Mutations in a nanobody directed at an ArsR-type helix-turn-helix protein

A tyrosine on one of the target's helices is the landmark of this site, and all three binding loops (CDRs) of the starting nanobody reach it. The target is an HTH arsR-type domain-containing protein from Actinomycetes, possibly a single domain of it. Every statement about binding rests on a predicted score for the interface, and the structures too are computed, not measured.

Target sequence: MDAARLAQILSALGSEPRLRIIASLETESTHVSELARRLGMSRPLLYQHLNRLEAARLIESGLEQLGESRVRKHYWVAPFQLEITPDHIVRLINQE

Starting nanobody sequence: QVQLVESGGGLVQPGGSLRLSCAASGSISGLIAMGWYRQAPGEQRESVASMFFDGFTNYADSVKGRFTISRDNAKNTVALQMNSLKPEDTAVYYCHALRDGPDYLELYWGQGTQVTVSS

Predicted starting complex, target first:
């Protein structure tokens, strides 16, 4: 892991709504309509957060085909474990 | 029902550029995203670039810095500017669109356009 990757992860996690999304999905993975209902969040806003989390690889998704063009997009939390200390940051910057 | 029409594919030399375009028509109310997938012979279809209509974009790592997705006139068209093309970019490129629904998404595909990068 390098400093750019760490910054990406921290940027994605630095939002209370995104932490709530992660917590909800870790409790029970689900699809967009149910997640919006659980969190009381509009779909457009939820998509923004999910896109940021998925781009950071903190969540993953898969498509379930329901009909000819109809899909359900399921989300789940990707495994991650992170400890942040000043010493760790120094090491990341120096190993460039 | 949404129809997607791609254009702009073709044969190009390594290092060259192409611009793909995709126009959406029909029941376009409720579209939330459009983008591009590609499939090379013997490979699975992979995401190349996507754009949510709030402006969020995402790119495959293999194309970052070389490809740019944008919305063109009337907001029913997206384009993919492909620069610094490599033989590895050879594939059929498919436009796709997502429309939001109450309990599901609707995923639409274009017919595909061939991009070939070769000497």
């Amino acid at each position: 892991m390098d400093a750019a990757r760490l910054a990406q992860i921290l940027s994605a996690l630095g939002s209370e709504p995104r932490l709530r999304i992660i917590a909800s999905l870790e409790t029970e993975s689900t699809h967009v309509s149910e997640l919006a209902r659980r969190l009381g969040m509009s779909r457009p806003l939820l998509y923004q957060h999910l896109n940021r989390l998925e781009a950071a690889r903190l969540i993953e998704s898969g498509l379930e085909q329901l009909g000819e063009s109809r899909v359900r997009k399921h989300y789940w939390v990707a495994p991650f474990q992170l400890e942040i200390t000043p010493d760790h940051i120094v090491r990341l910057i120096n190993q460039e | 029902q949404v129809q997607l029409v791609e254009s702009g594919g073709g044969l190009v030399q390594p290092g060259g550029s192409l611009r793909l375009s995709c126009a959406a028509s029909g029941s376009i109310s409720g579209l939330i995203a459009m983008g591009w997938y590609r499939q090379a012979p013997g490979e699975q279809r992979e995401s190349v670039a996507s754009m949510f209509f709030d402006g969020f974009t995402n790119y495959a790592d293999s194309v970052k810095g070389r490809f740019t997705i944008s919305r063109d006139n009337a907001k029913n068209t997206v384009a993919l500017q492909m620069n610094s093309l490599k033989p590895e970019d050879t594939a059929v490129y498919y436009c796709h669109a997502l429309r939001d629904g109450p309990d599901y998404l609707e995923l639409y595909w274009g017919q595909g356009t061939q991009v070939t990068v070769s000497s």

Residues are numbered sequentially along each chain, not by an antibody scheme. The tyrosine is target Y47, contacted by binder I32 in CDR1, F52 in CDR2 and D100 in CDR3. CDR2 lies against the helix carrying it, while CDR3 runs alongside target residues S69 to K73. All mutations are in the binder, and each trial is made on, and compared with, the best design so far, called the working design.

Trial 1 makes Y104V in CDR3, where the tyrosine lies against target R70 and hydrogen bonds to it. The variant ranks lower and is set aside. The model cannot place it reliably, so its contacts are unknown. Valine has neither a flat ring to lay against an arginine nor a hydroxyl, which may explain the loss.

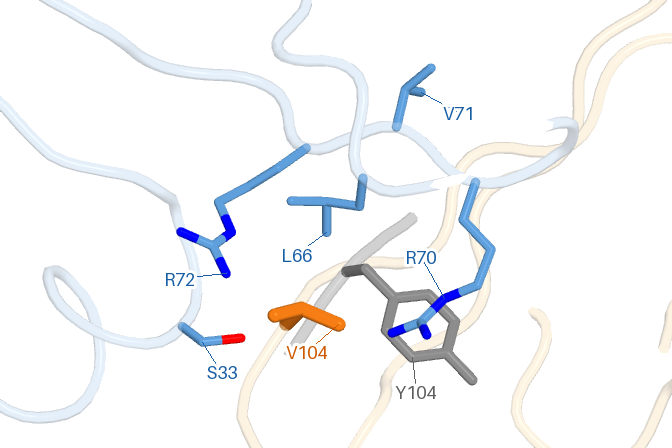
Y104V near target R70, V71 and R72, with the old side chain in gray, the new one in orange and target residues in blue. Here and below, any dashes link polar atoms that lie close in one sampled model; the discussion ignores those that don't recur across predictions.

Trial 2 introduces D103E in CDR3, at an aspartate that has a backbone hydrogen bond with target R72. Predicted affinity rises, and E103 enters the working design. The glutamate only grazes target S33 and R72, and binder G101 and P102 lose their backbone bonds to target R43. These contacts do not explain the gain, although a longer acid could suit so arginine-rich a surface.

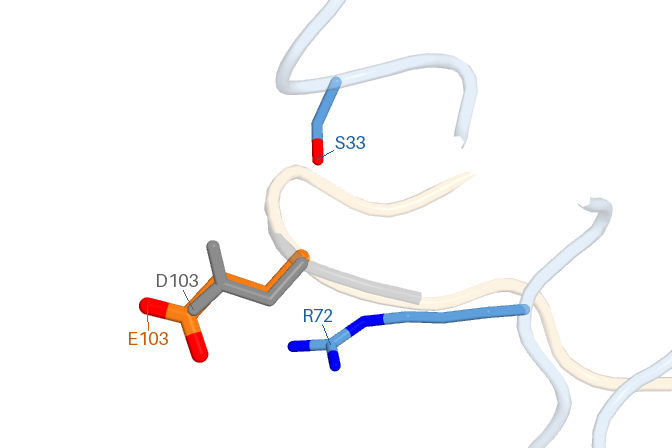
D103E with target S33 and R72.

Trial 3 changes the same lightly contacting residue with E103Q. The calculation disfavors it, and glutamate stays. No dependable binding geometry emerges. Because glutamine is nearly the same size but neutral, the negative charge seems to matter here.

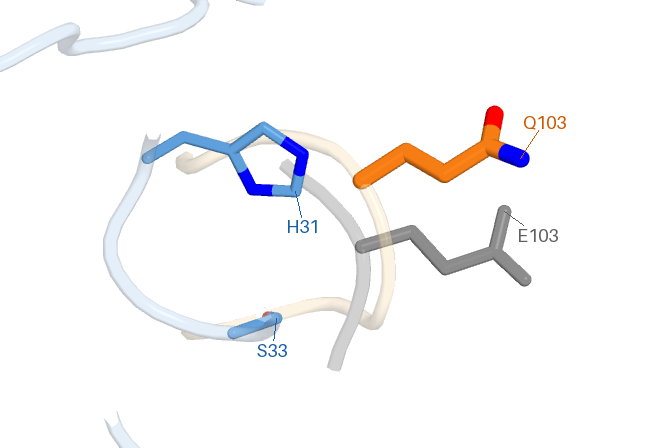
E103Q with target H31 and S33.

Trial 4 combines L105H and Y108S in CDR3. L105 shares a main-chain hydrogen bond with target V71, and Y108 just brushes target S69. The pair comes out behind in the prediction and is dropped. H105 keeps the main-chain bond and adds a hydrogen bond to target Y47, while S108 has no lasting contact. A polar ring may fit poorly where leucine sat, but the two effects cannot be separated.

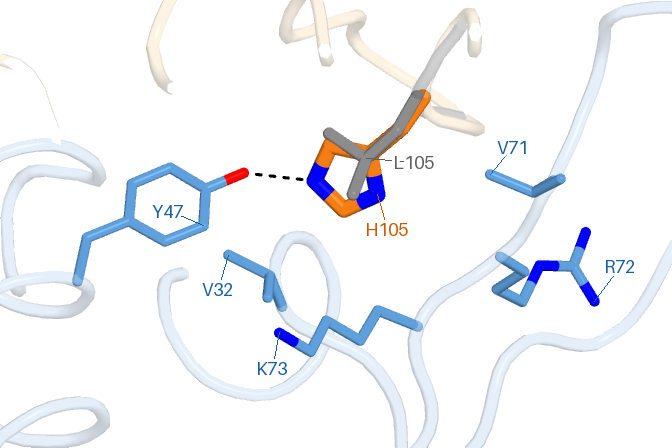
L105H with target Y47, V71 and K73.

Trial 5 tests F52W in CDR2, where phenylalanine rests against target Y47 and N51. The variant is far superior by the score and becomes the working design. Tryptophan touches the same residues, so the likely gain is in how fully its broader ring covers this face of the helix.

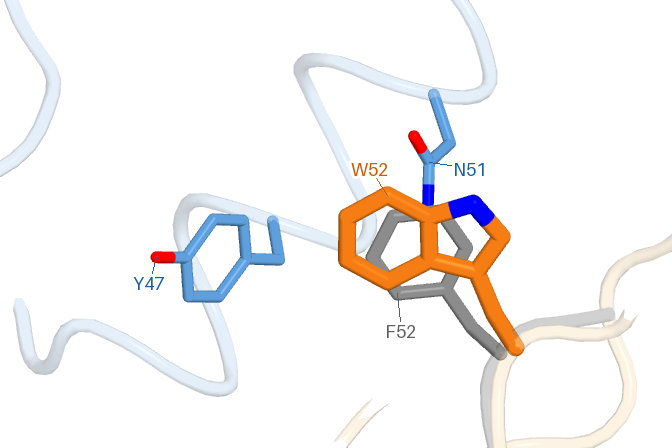
F52W with target Y47 and N51.

Trial 6 makes L105F, at the leucine whose main chain pairs with target V71. Predicted affinity falls sharply, and leucine is retained. The complex is too uncertain for contacts to be read. Both rings tried here appear in lower-ranking designs, which suggests that the space beside the target strand suits a smaller, flexible aliphatic group.

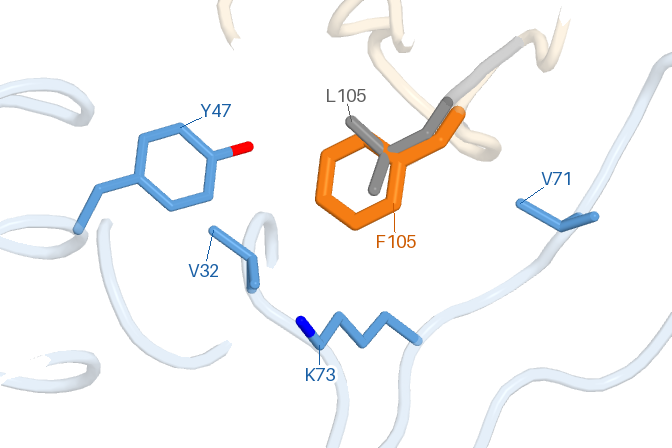
L105F with target V32, Y47, V71 and K73.

Trial 7 introduces D54L in CDR2, where the aspartate now makes only a glancing contact with target Q48. The variant ranks much lower and is discarded. Leucine does settle against target P44, but it cannot hydrogen bond through its side chain. That is probably a poor exchange near the amides of target Q48 and N51.

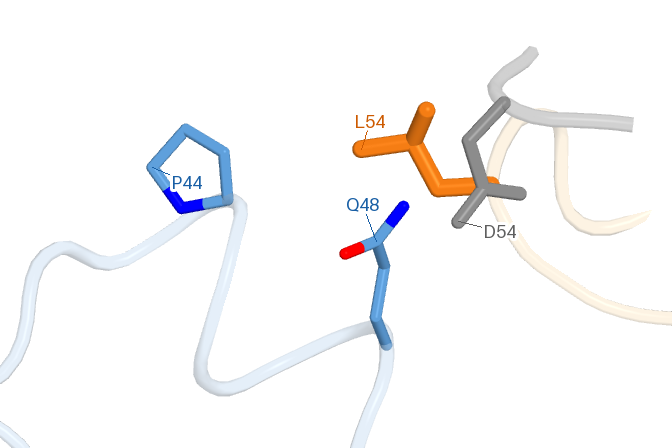
D54L with target P44 and Q48.

Trial 8 pairs Y104K with L107F in CDR3. Y104 lies against and hydrogen bonds to target R70, while L107 touches target V71 and shares a main-chain bond with target S69. The calculation strongly disfavors the pair, and neither is kept. The variant has no reliable placement. Lysine would bring a positive charge next to the arginine, but this trial cannot apportion the loss.

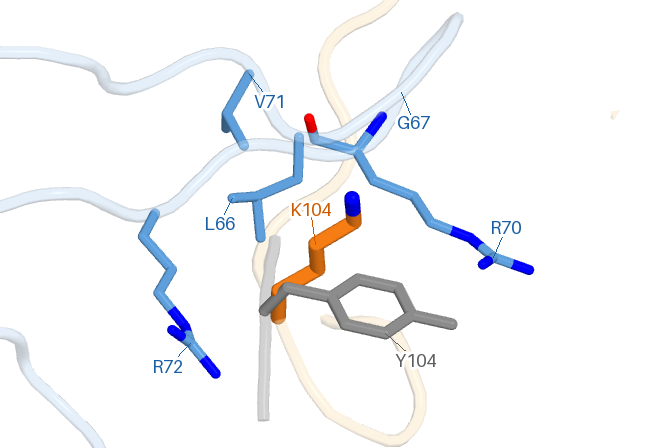
Y104K, with the variant laid onto the earlier design's pose, near target L66, R70 and R72.

Trial 9 makes Y104R alone, again replacing the ring that contacts target R70. It comes out far behind in the prediction, so tyrosine remains. The binding geometry is once more uncertain. Charge repulsion may contribute, but neutral valine also ranked lower, so the common cause is more likely the loss of the aromatic ring and its hydroxyl.

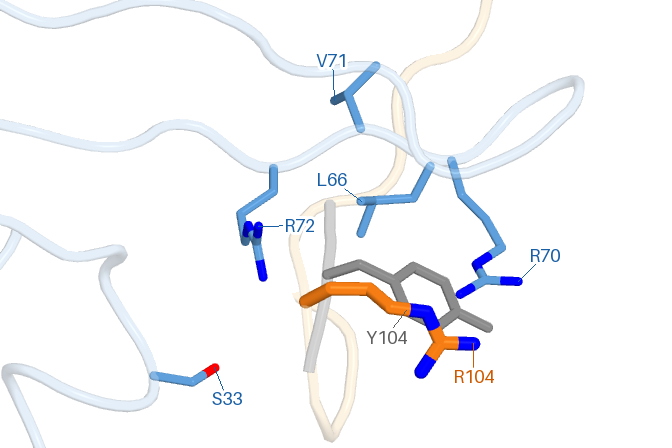
Y104R with target R70, V71 and R72.

Trial 10 tests L107F by itself, at the leucine touching target V71 and bonded to target S69. The variant is markedly inferior by the score and is not kept. Phenylalanine preserves both interactions and also reaches target L63. In CDR2, binder D54 gains a hydrogen bond to target Q48, while binder F56 loses contact with target A55. The bulky ring may shift the whole nanobody, although the contacts do not account for so large a drop.

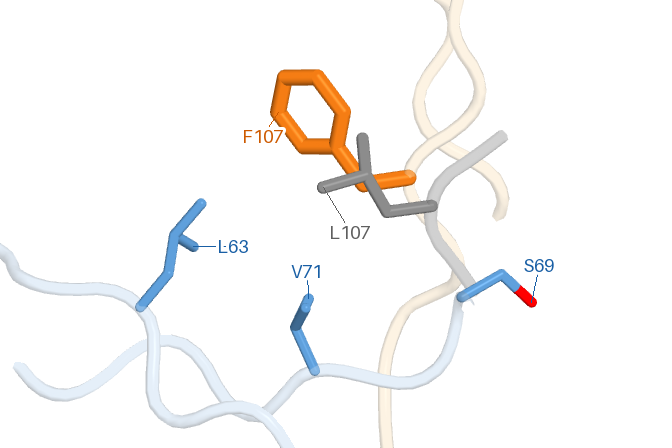
L107F with target L63, S69 and V71.

Trial 11 replaces that same leucine beside target S69 and V71 through L107Q. The calculation favors it, and Q107 joins the working design. Glutamine keeps the main-chain bond and the V71 contact and adds a hydrogen bond to target Q65. Binder F53 also comes to rest on target P44 and Y47, and binder D54 on target Q48. A slim chain with a polar tip appears to match this partly polar spot better than leucine or phenylalanine does.

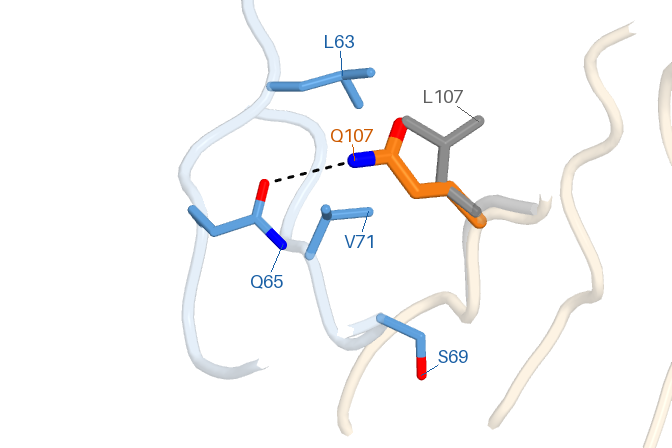
L107Q with target Q65, S69 and V71.

Trial 12 combines F53L in CDR2 with the reversion E103D. F53 contacts target P44 and Y47, and E103 now has a backbone hydrogen bond with target R72. Predicted affinity falls, and both mutations are dropped. L53 has no persistent contact with the target, D103 keeps the backbone bond, and binder L105 loses its contact with target K73. Removing the ring is a plausible cost, but aspartate already ranked below glutamate in trial 2, so either mutation could be responsible.

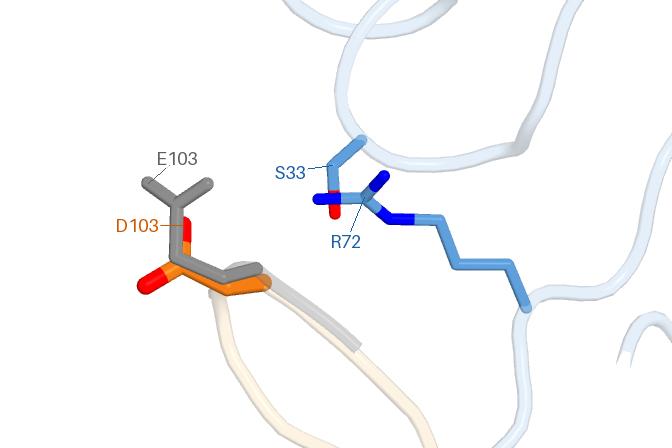
E103D with target S33 and R72.

Trial 13 makes F56Y in CDR2 and E106D in CDR3. F56 lies against target N51 and A55, and E106 hydrogen bonds to target S69. The pair comes out ahead in the prediction, and both are carried forward. Y56 keeps the earlier contacts and extends to target E54, whereas D106 only skims target S69 and R70. Binder D54 now touches and hydrogen bonds to target N51, binder F53 reaches target Q48, and binder L105 loses contact with target K73. A closer fit of CDR2 to the helix may underlie the gain, though neither mutation is tested alone.

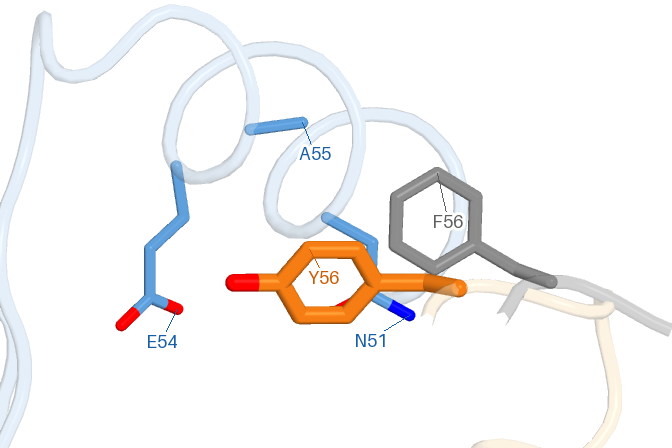
F56Y with target N51, E54 and A55.

Trial 14 introduces D100E in CDR3. The aspartate forms a salt bridge with target R43 and both touches and hydrogen bonds to target Y47. The variant ranks far lower, and aspartate stays. Glutamate retains the salt bridge and touches both residues, but the hydrogen bond to Y47 is gone. Binder P102 trades its backbone bond with target S33 for one with target R43, and binder Y56 leaves target E54. The shorter acid seems to have the reach needed to bond to R43 and Y47 at once.

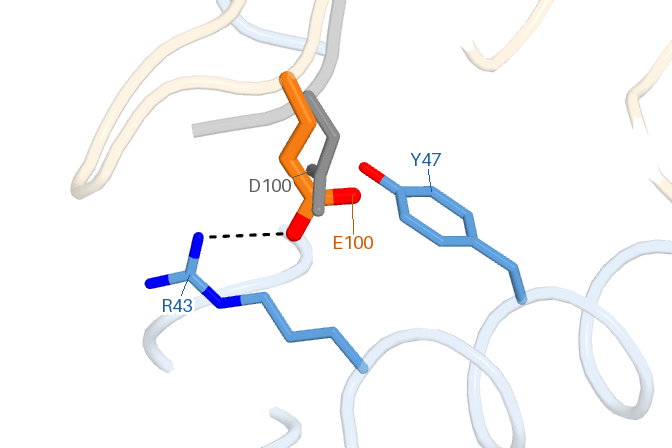
D100E with target R43 and Y47.

Trial 15 tests S29F in CDR1, at a serine with no consistent target contact. Predicted affinity is essentially unchanged, and the working design keeps serine. Phenylalanine makes no stable contact either, presumably because the position is too far from the target.

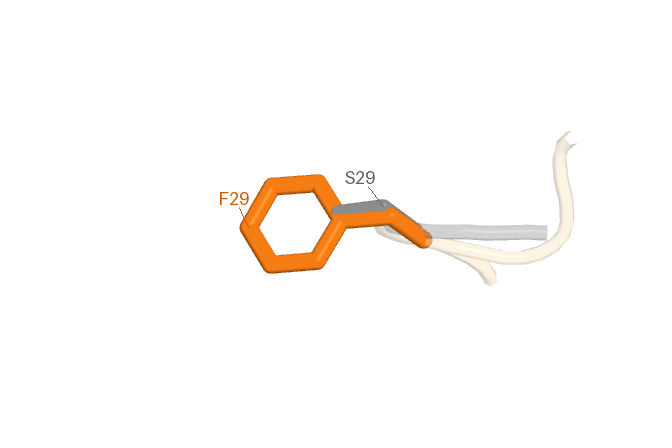
S29F, with no target residue near enough to be drawn.

Trial 16 makes I28T in CDR1, where the isoleucine likewise stands clear of the target. The two designs are about level by the score, and the mutation is not adopted. Threonine also stays out of the interface. A salt bridge between binder E103 and target R37 disappears without evident cost, so that bridge alone may not explain the preference for glutamate.

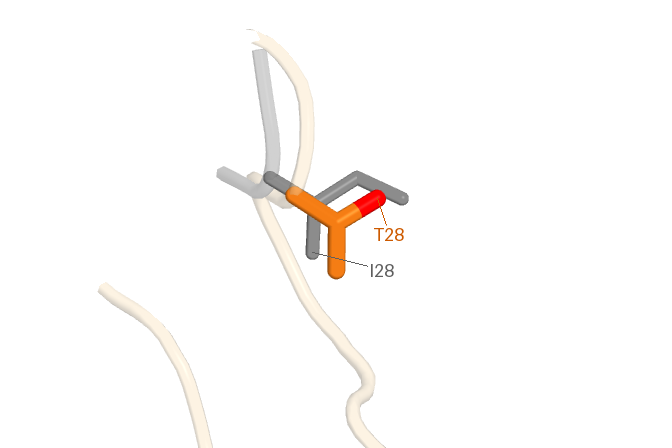
I28T, with no target residue close enough to be shown.

The best design overall is the one from trial 13, carrying F52W, F56Y, D103E, E106D and L107Q. It ranks far higher than the starting nanobody, and its interface is predicted with confidence.

Final nanobody sequence: QVQLVESGGGLVQPGGSLRLSCAASGSISGLIAMGWYRQAPGEQRESVASMWFDGYTNYADSVKGRFTISRDNAKNTVALQMNSLKPEDTAVYYCHALRDGPEYLDQYWGQGTQVTVSS

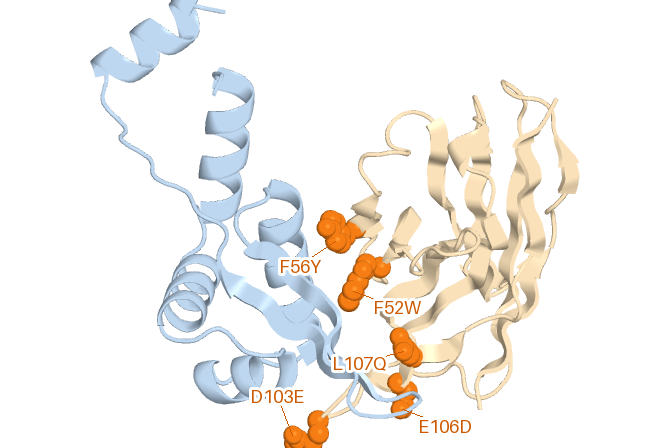
The whole final complex, with the target in pale blue, the binder in pale orange and side chains that differ from the start as orange spheres.

The predictions favor a binder that covers the helix around target Y47 with aromatic side chains. Tryptophan at binder position 52, against target Y47, N51 and K73, gives the largest single gain. Binder F53 and Y56 flank it, though their support comes only from paired mutations. Between them, binder position 54 is better as an aspartate bonding to target N51 than as a leucine. Acids suit the target's arginines, and their length matters: aspartate at binder position 100, linking target R43 and Y47, and glutamate at 103, near target R37 and R72.

Along target S69 to V71, the predictions favor a CDR3 that pairs through its main chain, with tyrosine at binder position 104 against target R70, leucine at 105 against target V71, and glutamine at 107 bonding to target Q65. They disfavor a small or positive residue at binder position 104, phenylalanine at 105 or 107, a neutral amide at 103 and a longer acid at 100. An added contact does not by itself raise predicted affinity, and the mutations tried at binder positions 28 and 29, away from the target, make little difference.